Mutating an antibody Fv against a Cohnella candidum GTP cyclohydrolase

The target is a GTP cyclohydrolase from Cohnella candidum, possibly just one domain of it, and the binder is an antibody Fv.

Target sequence: MFVISLKYKVPIQQVEHHLEAHRAFLEKYYANGHFLLSGRKVPRTGGLIVASGSDRDEIERIIAQDPFYVHQIADYEVTEFEPTQWDVRLDSMINSKE

Starting Fv: VH: EVQLQESGAELMKPGASVKISCKATGYTFTDYGMEWIKQRPGHSLEWIGEINPADGQTYYNEKVKGKVTFTADASSNTAYMQLSSLTSEDSAVYYCARLSSGGNYWGQGTTLTVSS VL: DIELTQSPATLSVTPGDSVSLSCRASQSIGRDLHWYQQKSHESPRLLIKYASQLASGIPSRFSGSGSGTDFTLSINSVETEDFGVYFCQQDYGFLLTFGGGTKLDIK

This is the structural model for those sequences.
């Protein structure tokens, strides 16, 4: 699994300007099962995406499709981790049938 | 009801510095950028820049770099703009604004007069 | 910098007339053009966002059109409360810029 940390590098008004397109990108990758959850950081300095899989090169290719990447809105830090503990409510997500 | 309340009018001498405040109410202060905009009498609006109150990150129009400094105090929900080395060219109305897709909100404006 | 050129500089009309105000961008900005009204001694008020979307609480006699470099604000049947200065603004680039304004005067 991956944690993708976004740090904004432009004014918030530019983040707002691209936010709808960014959300459409997220919806695409939720629908195809790559993304599990996402949200903005508190305080609002960037965002976070939790993604499935173990192929880092694939994650980098997906990031390249993000409007926030294309328009230089944020810097991306990708951290891979292996889940070893989780709440039972996440069992189907972590242990997906495939 | 989002409101942006600016500090009162300022009469300053050339070479002085001034600090204008903008107090935000009716929303989470750290969720949105705060814009600063200058308007000289009978002229259009000029974007000065933005501060992100969440982390204090600032962005300035290159034309005003070195003239202005933005700060924000999350504990008081207040943004500040300091202008230094004042000249007559700095005489204007200064607005704070939140320019977001969810709403467009402006302070009442702070009139700065710089006269010898 | 993206320059916005507004024309005419001043437009004198009688209440009930219909008018069109022009804004031209120095480069293509898609639909990233917004219109504001400013009355004497007041803060600007957003009228139109993203070229054609009416802002909340704005009368339907206001409308916007255009994309790319050429944009129009239209006021159908001007009312006495509509007199003031109108500005266009772009946020295509992170450096926000405003047009020079069009003053709408009573004839």
């Amino acid at each position: 699994m991956f944690v993708i940390s976004l740090k904004y590098k432009v004014p918030i008004q530019q983040v707002e300007h691209h936010l709808e397109a960014h959300r459409a990108f997220l919806e695409k990758y939720y629908a195809n099962g790559h993304f599990l959850l996402s949200g903005r950081k508190v305080p609002r300095t960037g965002g976070l995406i939790v993604a499935s899989g173990s192929d880092r090169d694939e994650i980098e290719r997906i990031i390249a499709q993000d409007p926030f990447y294309v328009h230089q809105i944020a810097d991306y830090e990708v951290t891979e981790f292996e889940p070893t503990q989780w709440d039972v409510r996440l069992d189907s997500m972590i242990n997906s049938k495939e | 009801e989002v409101q942006l309340q600016e500090s009162g009018a300022e009469l300053m001498k050339p070479g002085a510095s001034v600090k204008i405040s903008c107090k935000a109410t009716g929303y989470t202060f750290t969720d949105y950028g705060m814009e600063w905009i200058k308007q000289r009498p009978g002229h259009s609006l000029e974007w000065i820049g933005e501060i992100n109150p969440a982390d204090g990150q600032t962005y300035y129009n290159e034309k005003v770099k070195g003239k202005v400094t933005f700060t924000a105090d999350a504990s008081s929900n207040t943004a500040y703009m300091q202008l230094s080395s004042l000249t007559s060219e700095d005489s204007a109305v200064y607005y704070c604004a939140r320019l977001s897709s969810g709403g467009n909100y402006w302070g009442q404006g702070t009139t700065l007069t710089v006269s010898s | 910098d993206i320059e916005l050129t507004q024309s005419p500089a001043t437009l004198s009309v009688t209440p009930g007339d219909s008018v069109s105000l022009s804004c031209r961008a120095s480069q293509s900005i898609g639909r990233d053009l917004h219109w504001y009204q400013q009355k004497s001694h007041e803060s600007p008020r957003l009228l139109i966002k993203y070229a054609s979307q009416l802002a909340s609480g704005i009368p339907s006699r206001f409308s916007g059109s255009g994309s790319g470099t050429d944009f129009t604000l239209s006021i159908n049947s001007v009312e006495t409360e509509d007199f003031g200065v109108y500005f266009c603004q772009q946020d295509y680039g992170f450096l926000l810029t405003f047009g020079g304004g069009t003053k709408l005067d009573i004839k």

The site is a helical stretch of the target from Ile12 to Glu20, the Lys9 to Pro11 loop leading into it, and a neighboring patch of strand residue Arg40 and loop residues Pro43 to Thr45. Antibody residues are marked HC (heavy chain) or LC (light chain) and numbered sequentially along each chain; unmarked residues belong to the target. All structures and binding effects here come from computation, not experiment. Each mutant is built on and compared with the template, meaning the best design so far.

The first mutant changes LC Tyr92 to Phe in CDR-L3, and it scores about level with the template. The tyrosine only grazes Gln14 and His17, and the phenylalanine only grazes Gln14. The hydroxyl seems to contribute little here, and the template stays as it is.

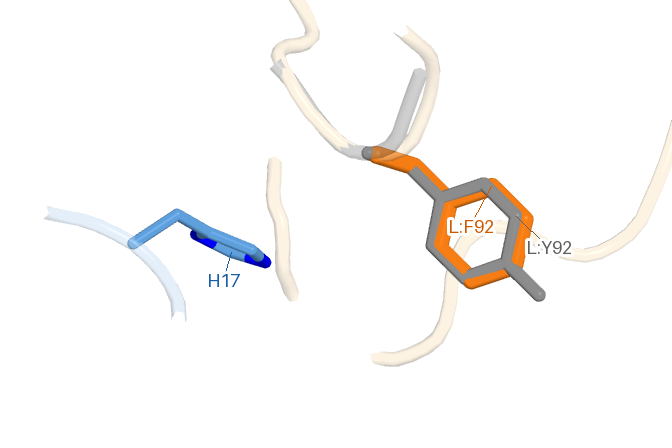
LC Tyr92 to Phe near His17, with the old side chain in gray, the new one in orange and target residues in blue. Dashes in these pictures mark polar contacts in a single prediction; the text goes by what most predictions agree on, which may be fewer bonds.

Combining HC Asn52 to His in CDR-H2 with LC Leu96 to Phe in CDR-L3 is computed to be unfavorable. In the template, HC Asn52 lies against Ile12 and hydrogen bonds to the Arg44 backbone, while LC Leu96 rests on Gln13. The mutant has no reliable pose. Larger rings may crowd these spots, but either mutation could be responsible, and neither is kept.

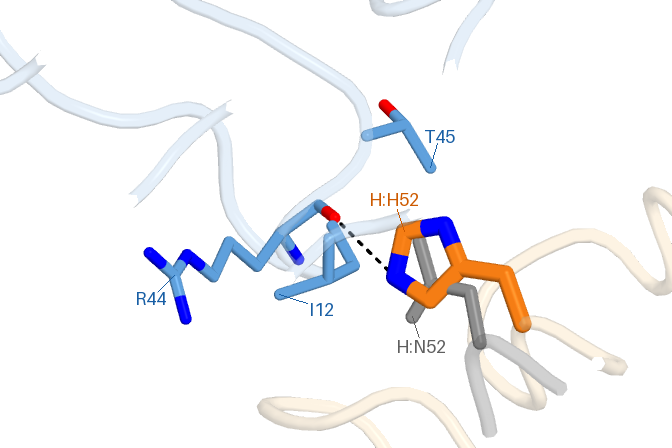
HC Asn52 to His, shown with Ile12, Arg44 and Thr45.

With HC Tyr59 to Arg in CDR-H2 and LC Tyr92 to Asn, predicted affinity decreases. HC Tyr59 normally lies along Lys9, Val10 and Pro11 and hydrogen bonds to the Val10 backbone, whereas LC Tyr92 is peripheral. The mutant cannot be placed with confidence. Losing the ring against that loop is a plausible cause, though the pair doesn't isolate it.

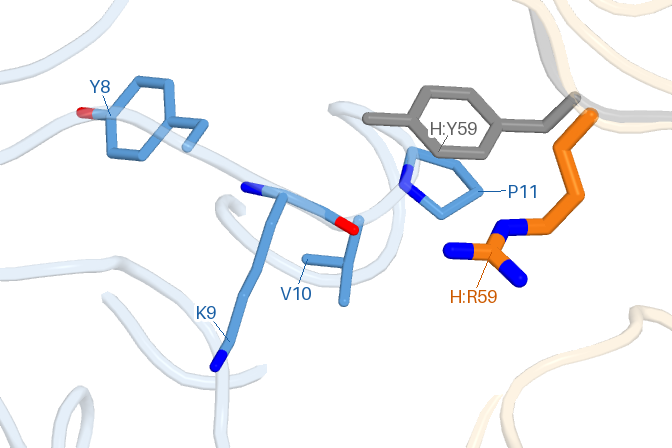
HC Tyr59 to Arg, laid onto the template's pose beside Tyr8, Lys9, Val10 and Pro11.

Pairing HC Tyr32 to Ile in CDR-H1 with LC Phe94 to Met in CDR-L3 leaves predicted affinity essentially unchanged. HC position 32 makes only marginal contact with either side chain. The methionine preserves the phenylalanine's packing against Pro11 and Gln14 and its main-chain hydrogen bond to Gln13, and it also reaches Val10. HC Ser100 picks up contact with Glu16, but these additions bring no net gain, so the template stands.

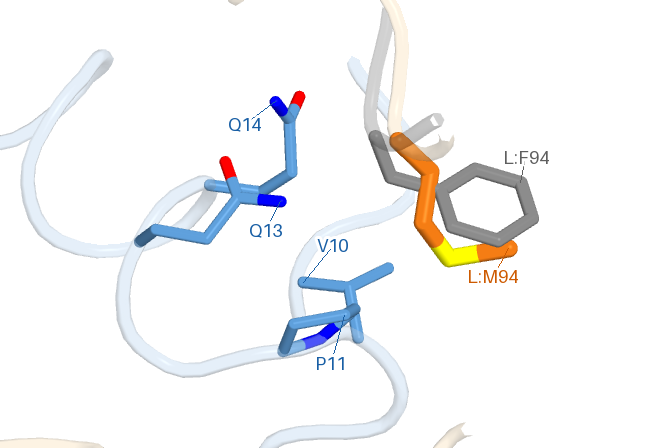
LC Phe94 to Met among Val10, Pro11, Gln13 and Gln14.

The mutant carrying LC Asp91 to His, in CDR-L3, scores far above the template. The aspartate's only contribution is a hydrogen bond from its main chain to Gln14. Histidine keeps that, hydrogen bonds to both the side chain and the backbone of Gln13, and nestles against Gln13 and His17. A ring that can donate and accept hydrogen bonds appears to suit this polar helix face better than a short carboxylate.

Elsewhere, HC Tyr32 and HC Ser100 settle against Glu16, and LC Tyr50 gains a hydrogen bond to the His17 backbone. The HC Asp31 salt bridge to Arg40 and the HC Tyr59 contact with Lys9 disappear, suggesting that the closer fit on the helix outweighs them. This mutant becomes the template.

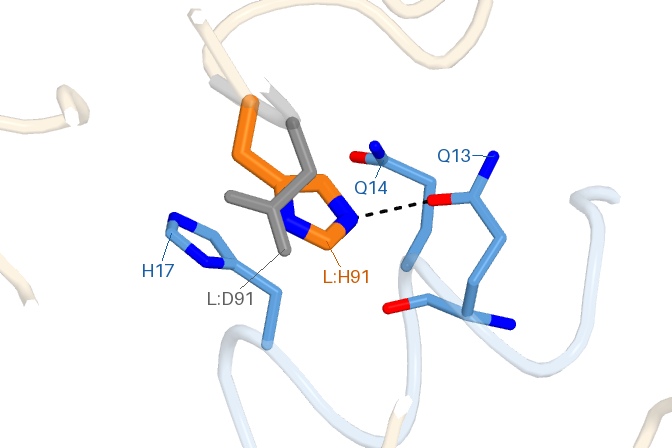
LC Asp91 to His, shown with Gln13, Gln14 and His17.

Changing HC Tyr59 to Met along with LC Tyr50 to Ser, in CDR-L2, is computed to be strongly unfavorable. The HC tyrosine covers Val10 and Pro11, and the LC tyrosine leans on His17 while bonding to its backbone. Without them, no dependable pose emerges. Aromatic contacts are removed on both sides of the site at once, so the loss can't be apportioned.

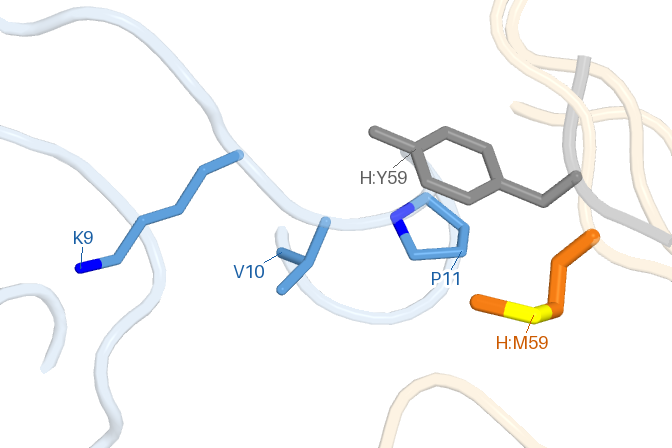
HC Tyr59 to Met, overlaid on the template's pose next to Lys9, Val10 and Pro11.

On its own, LC Tyr50 to Lys lowers predicted affinity. The tyrosine's packing and hydrogen bond at His17 give way to glancing contact with His17 and Glu20, and LC His91 loses its main-chain bond to Gln14. A lysine could in principle pair with Glu20, but no salt bridge forms. The position seems to need a broad ring against His17, so the tyrosine stays.

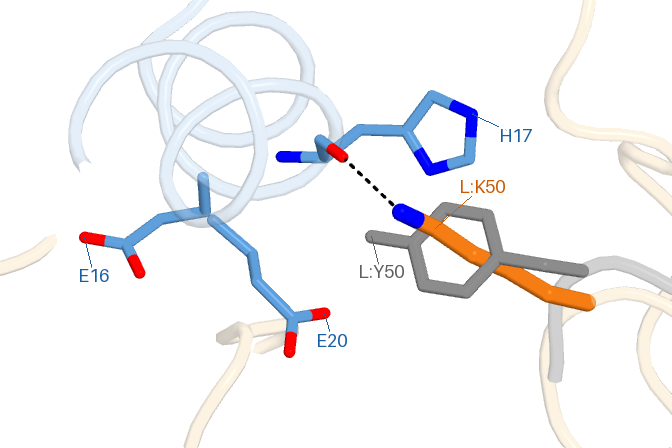
LC Tyr50 to Lys near Glu16, His17 and Glu20.

Predicted affinity decreases sharply for HC Glu50 to Phe in CDR-H2. The glutamate sits against Pro11 and Ile12 and hydrogen bonds to the backbone of Ile12 and Gln13. Backbone NH groups at the start of a helix lack partners within it, so a carboxylate is a natural cap. Phenylalanine can't fill that role, which probably explains why the mutant has no convincing pose.

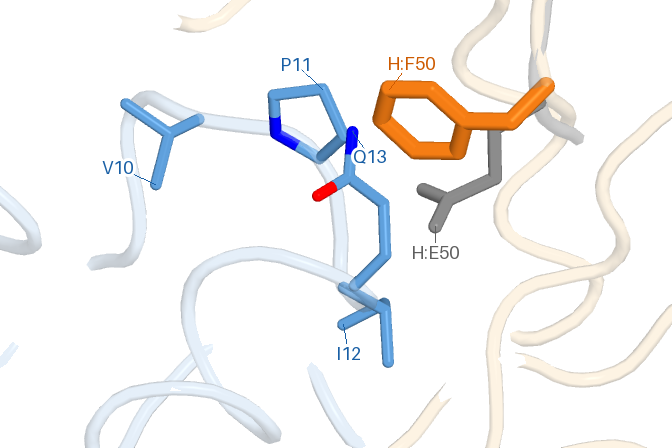
HC Glu50 to Phe, superimposed on the template's pose with Val10, Pro11, Ile12 and Gln13.

HC Glu35 to Ser, in CDR-H1, scores far below the template. The glutamate packs against Gln13, and with serine the binding mode becomes uncertain. That modest contact doesn't fully explain so large an effect. The longer side chain may also support neighboring antibody residues around Gln13.

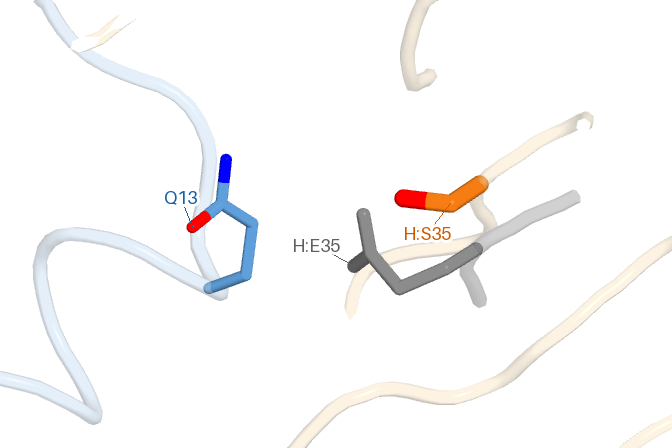
HC Glu35 to Ser beside Gln13.

In CDR-H3, HC Ser101 to Asn is computed to be unfavorable. Serine hydrogen bonds to Glu16 through both its main chain and its hydroxyl, and it touches Leu19. Asparagine keeps the main-chain bond and packs against Glu16, but its side chain bonds to the Glu16 backbone instead, and the Leu19 contact goes.

HC Tyr32 and HC Ser100 also come away from Glu16, and LC Tyr50 loses its bond to His17. A salt bridge from HC Asp55 to Lys7 and renewed HC Tyr59 contact with Lys9 don't compensate. The larger residue may be nudging the antibody off the helix, and serine is retained.

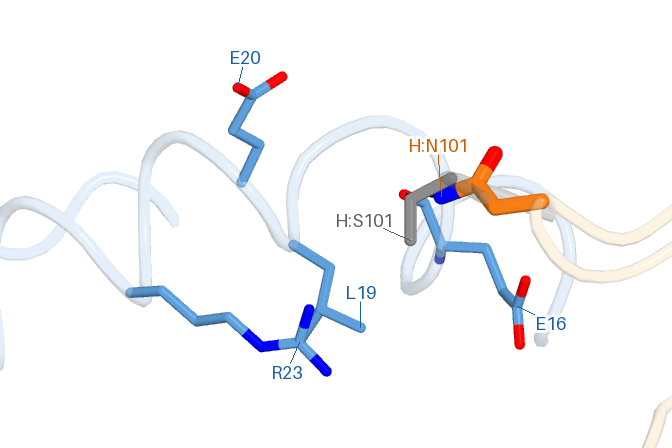
HC Ser101 to Asn, shown with Glu16, Leu19, Glu20 and Arg23.

Tested alone, LC Phe94 to Met is computed to be neutral. Both side chains pack against Pro11 and Gln14, and the main-chain bond to Gln13 persists. A sizable hydrophobic residue seems sufficient here, aromatic or not. The template keeps its phenylalanine.

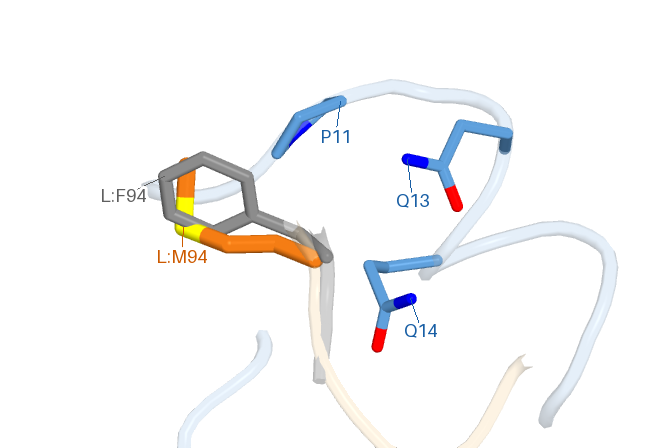
LC Phe94 to Met against Pro11, Gln13 and Gln14.

The single mutant HC Tyr59 to Val scores below the template. Tyrosine spans Val10 and Pro11, while the shorter valine reaches only Pro11. Hydrophobicity alone is apparently not enough, and the failure of the arginine and methionine double mutants to score well is also consistent with a preference for a long, flat ring.

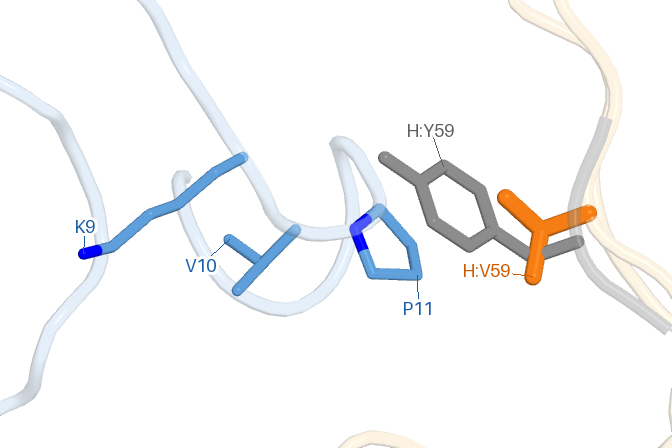
HC Tyr59 to Val alongside Lys9, Val10 and Pro11.

Mutating HC Asp55 to Phe in CDR-H2 causes a large decrease in predicted affinity. The aspartate rests against Thr45 in the template, and the mutant yields no trustworthy pose. The lost contact alone is a thin explanation. A bulky nonpolar ring may fit poorly beside this loop, or it may disturb the turn of CDR-H2.

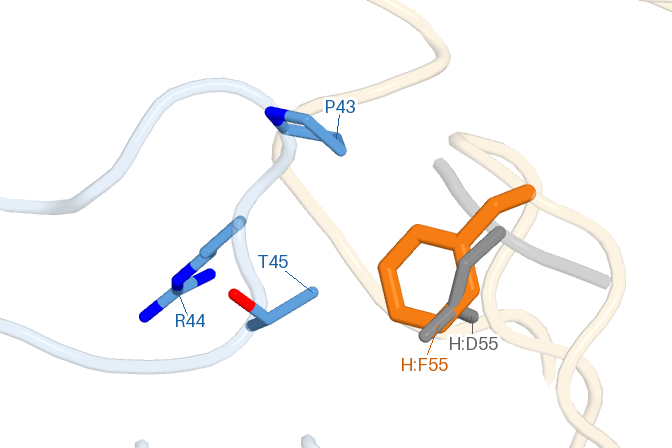
HC Asp55 to Phe near Pro43, Arg44 and Thr45.

Together, HC Ser101 to Asp and the reversion of LC His91 to Asp are computed to be very unfavorable. HC Asp101 loses the serine's hydrogen bonds and hardly reaches Glu16, whose like charge may repel it. LC Asp91 still contacts Gln14 and His17 but gives up Gln13. HC Ser100 leaves Glu16 and LC Tyr50 loses its His17 bond, although HC Tyr59 regains Lys9. The earlier LC 91 result suggests that the reversion costs a good deal, so the share due to HC Asp101 is unknown.

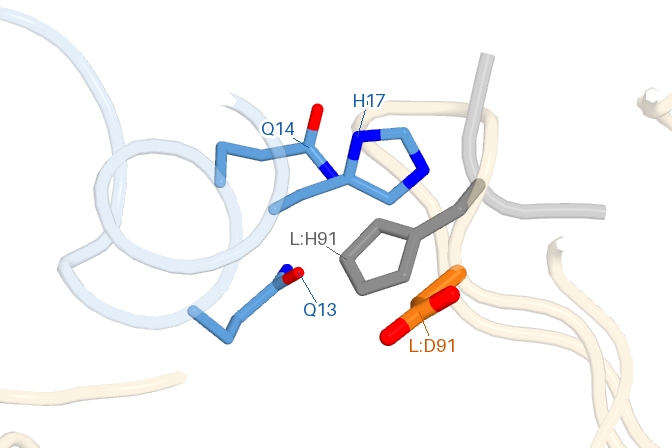
LC His91 to Asp, shown with Gln13, Gln14 and His17.

For HC Ala54 to Gly in CDR-H2, predicted affinity increases. The alanine packs against Pro43, whereas glycine only brushes it, and neighboring HC Asp55 now packs there instead. Removing the methyl group may let the turn relax or sit closer to the target loop, though the contacts don't settle this. The glycine goes into the template.

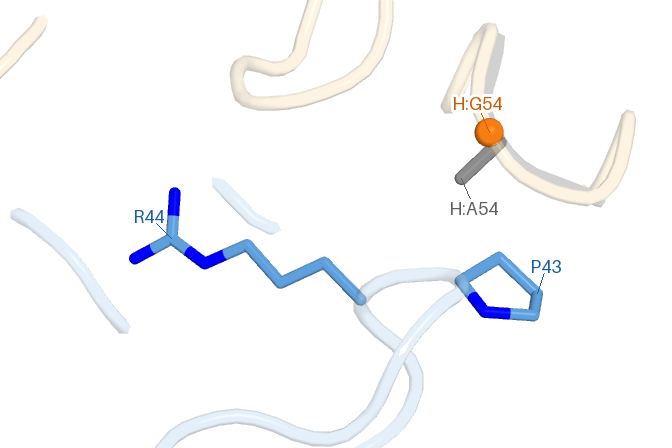
HC Ala54 to Gly next to Pro43 and Arg44.

The combination of HC Asn104 to Asp in CDR-H3 and LC Gly93 to His in CDR-L3 scores above the template. HC position 104 makes no consistent target contact before or after. LC Gly93 bonds to Gln14 through its main chain, while the histidine only skims it. Main-chain bonding to Gln14 shifts from LC 91 and LC 93 to LC Tyr92 and LC Phe94, and HC Ser101 lets go of Leu19. CDR-L3 may be settling into a better arrangement, but neither mutation can be credited separately. Both are kept.

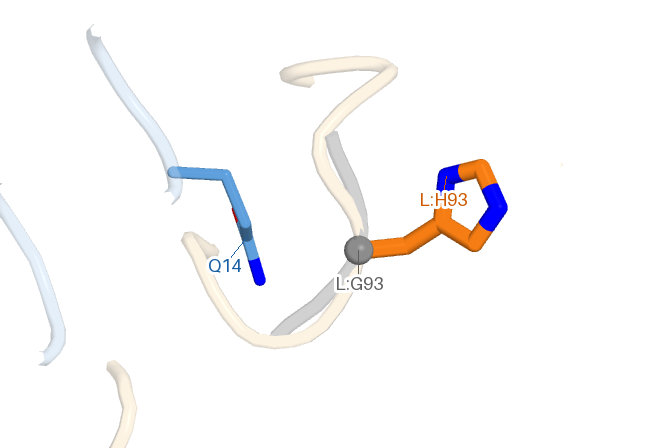
LC Gly93 to His beside Gln14.

That mutant is the best design overall. It carries HC Ala54 to Gly, HC Asn104 to Asp, LC Asp91 to His and LC Gly93 to His, and it scores far above the starting Fv, with a confidently predicted interface.

Final Fv: VH: EVQLQESGAELMKPGASVKISCKATGYTFTDYGMEWIKQRPGHSLEWIGEINPGDGQTYYNEKVKGKVTFTADASSNTAYMQLSSLTSEDSAVYYCARLSSGGDYWGQGTTLTVSS VL: DIELTQSPATLSVTPGDSVSLSCRASQSIGRDLHWYQQKSHESPRLLIKYASQLASGIPSRFSGSGSGTDFTLSINSVETEDFGVYFCQQHYHFLLTFGGGTKLDIK

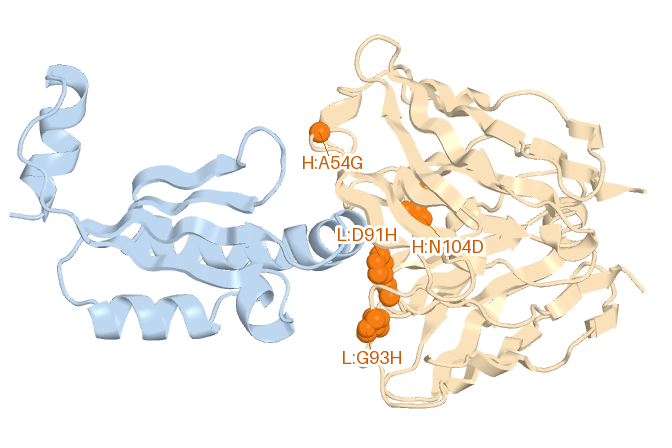
The whole final complex, with the target in pale blue, the Fv in pale orange and the side chains that differ from the start as orange spheres.

For this target, the predictions favor a close, polar fit to the helix. They favor histidine at LC 91 to engage Gln13 and His17, glutamate at HC 50 to cap the backbone at Ile12 and Gln13, and glutamate at HC 35 against Gln13. A small serine at HC 101 suits Glu16, while the CDR-L3 main chain holds Gln14. Around these, they favor tyrosines at LC 50 against His17 and at HC 59 over Val10 and Pro11, and either phenylalanine or methionine at LC 94. Facing Pro43 to Thr45, the preferred CDR-H2 is compact, with HC Asn52, HC Gly54 and HC Asp55. HC Asp104 and LC His93 are supported only as a pair.

The predictions argue against phenylalanine at HC 50 or HC 55, shortening HC Glu35, enlarging HC Ser101, and giving up either tyrosine ring. Salt bridges to Arg40 or Lys7 do not appear worth having at the expense of the fit to the helix.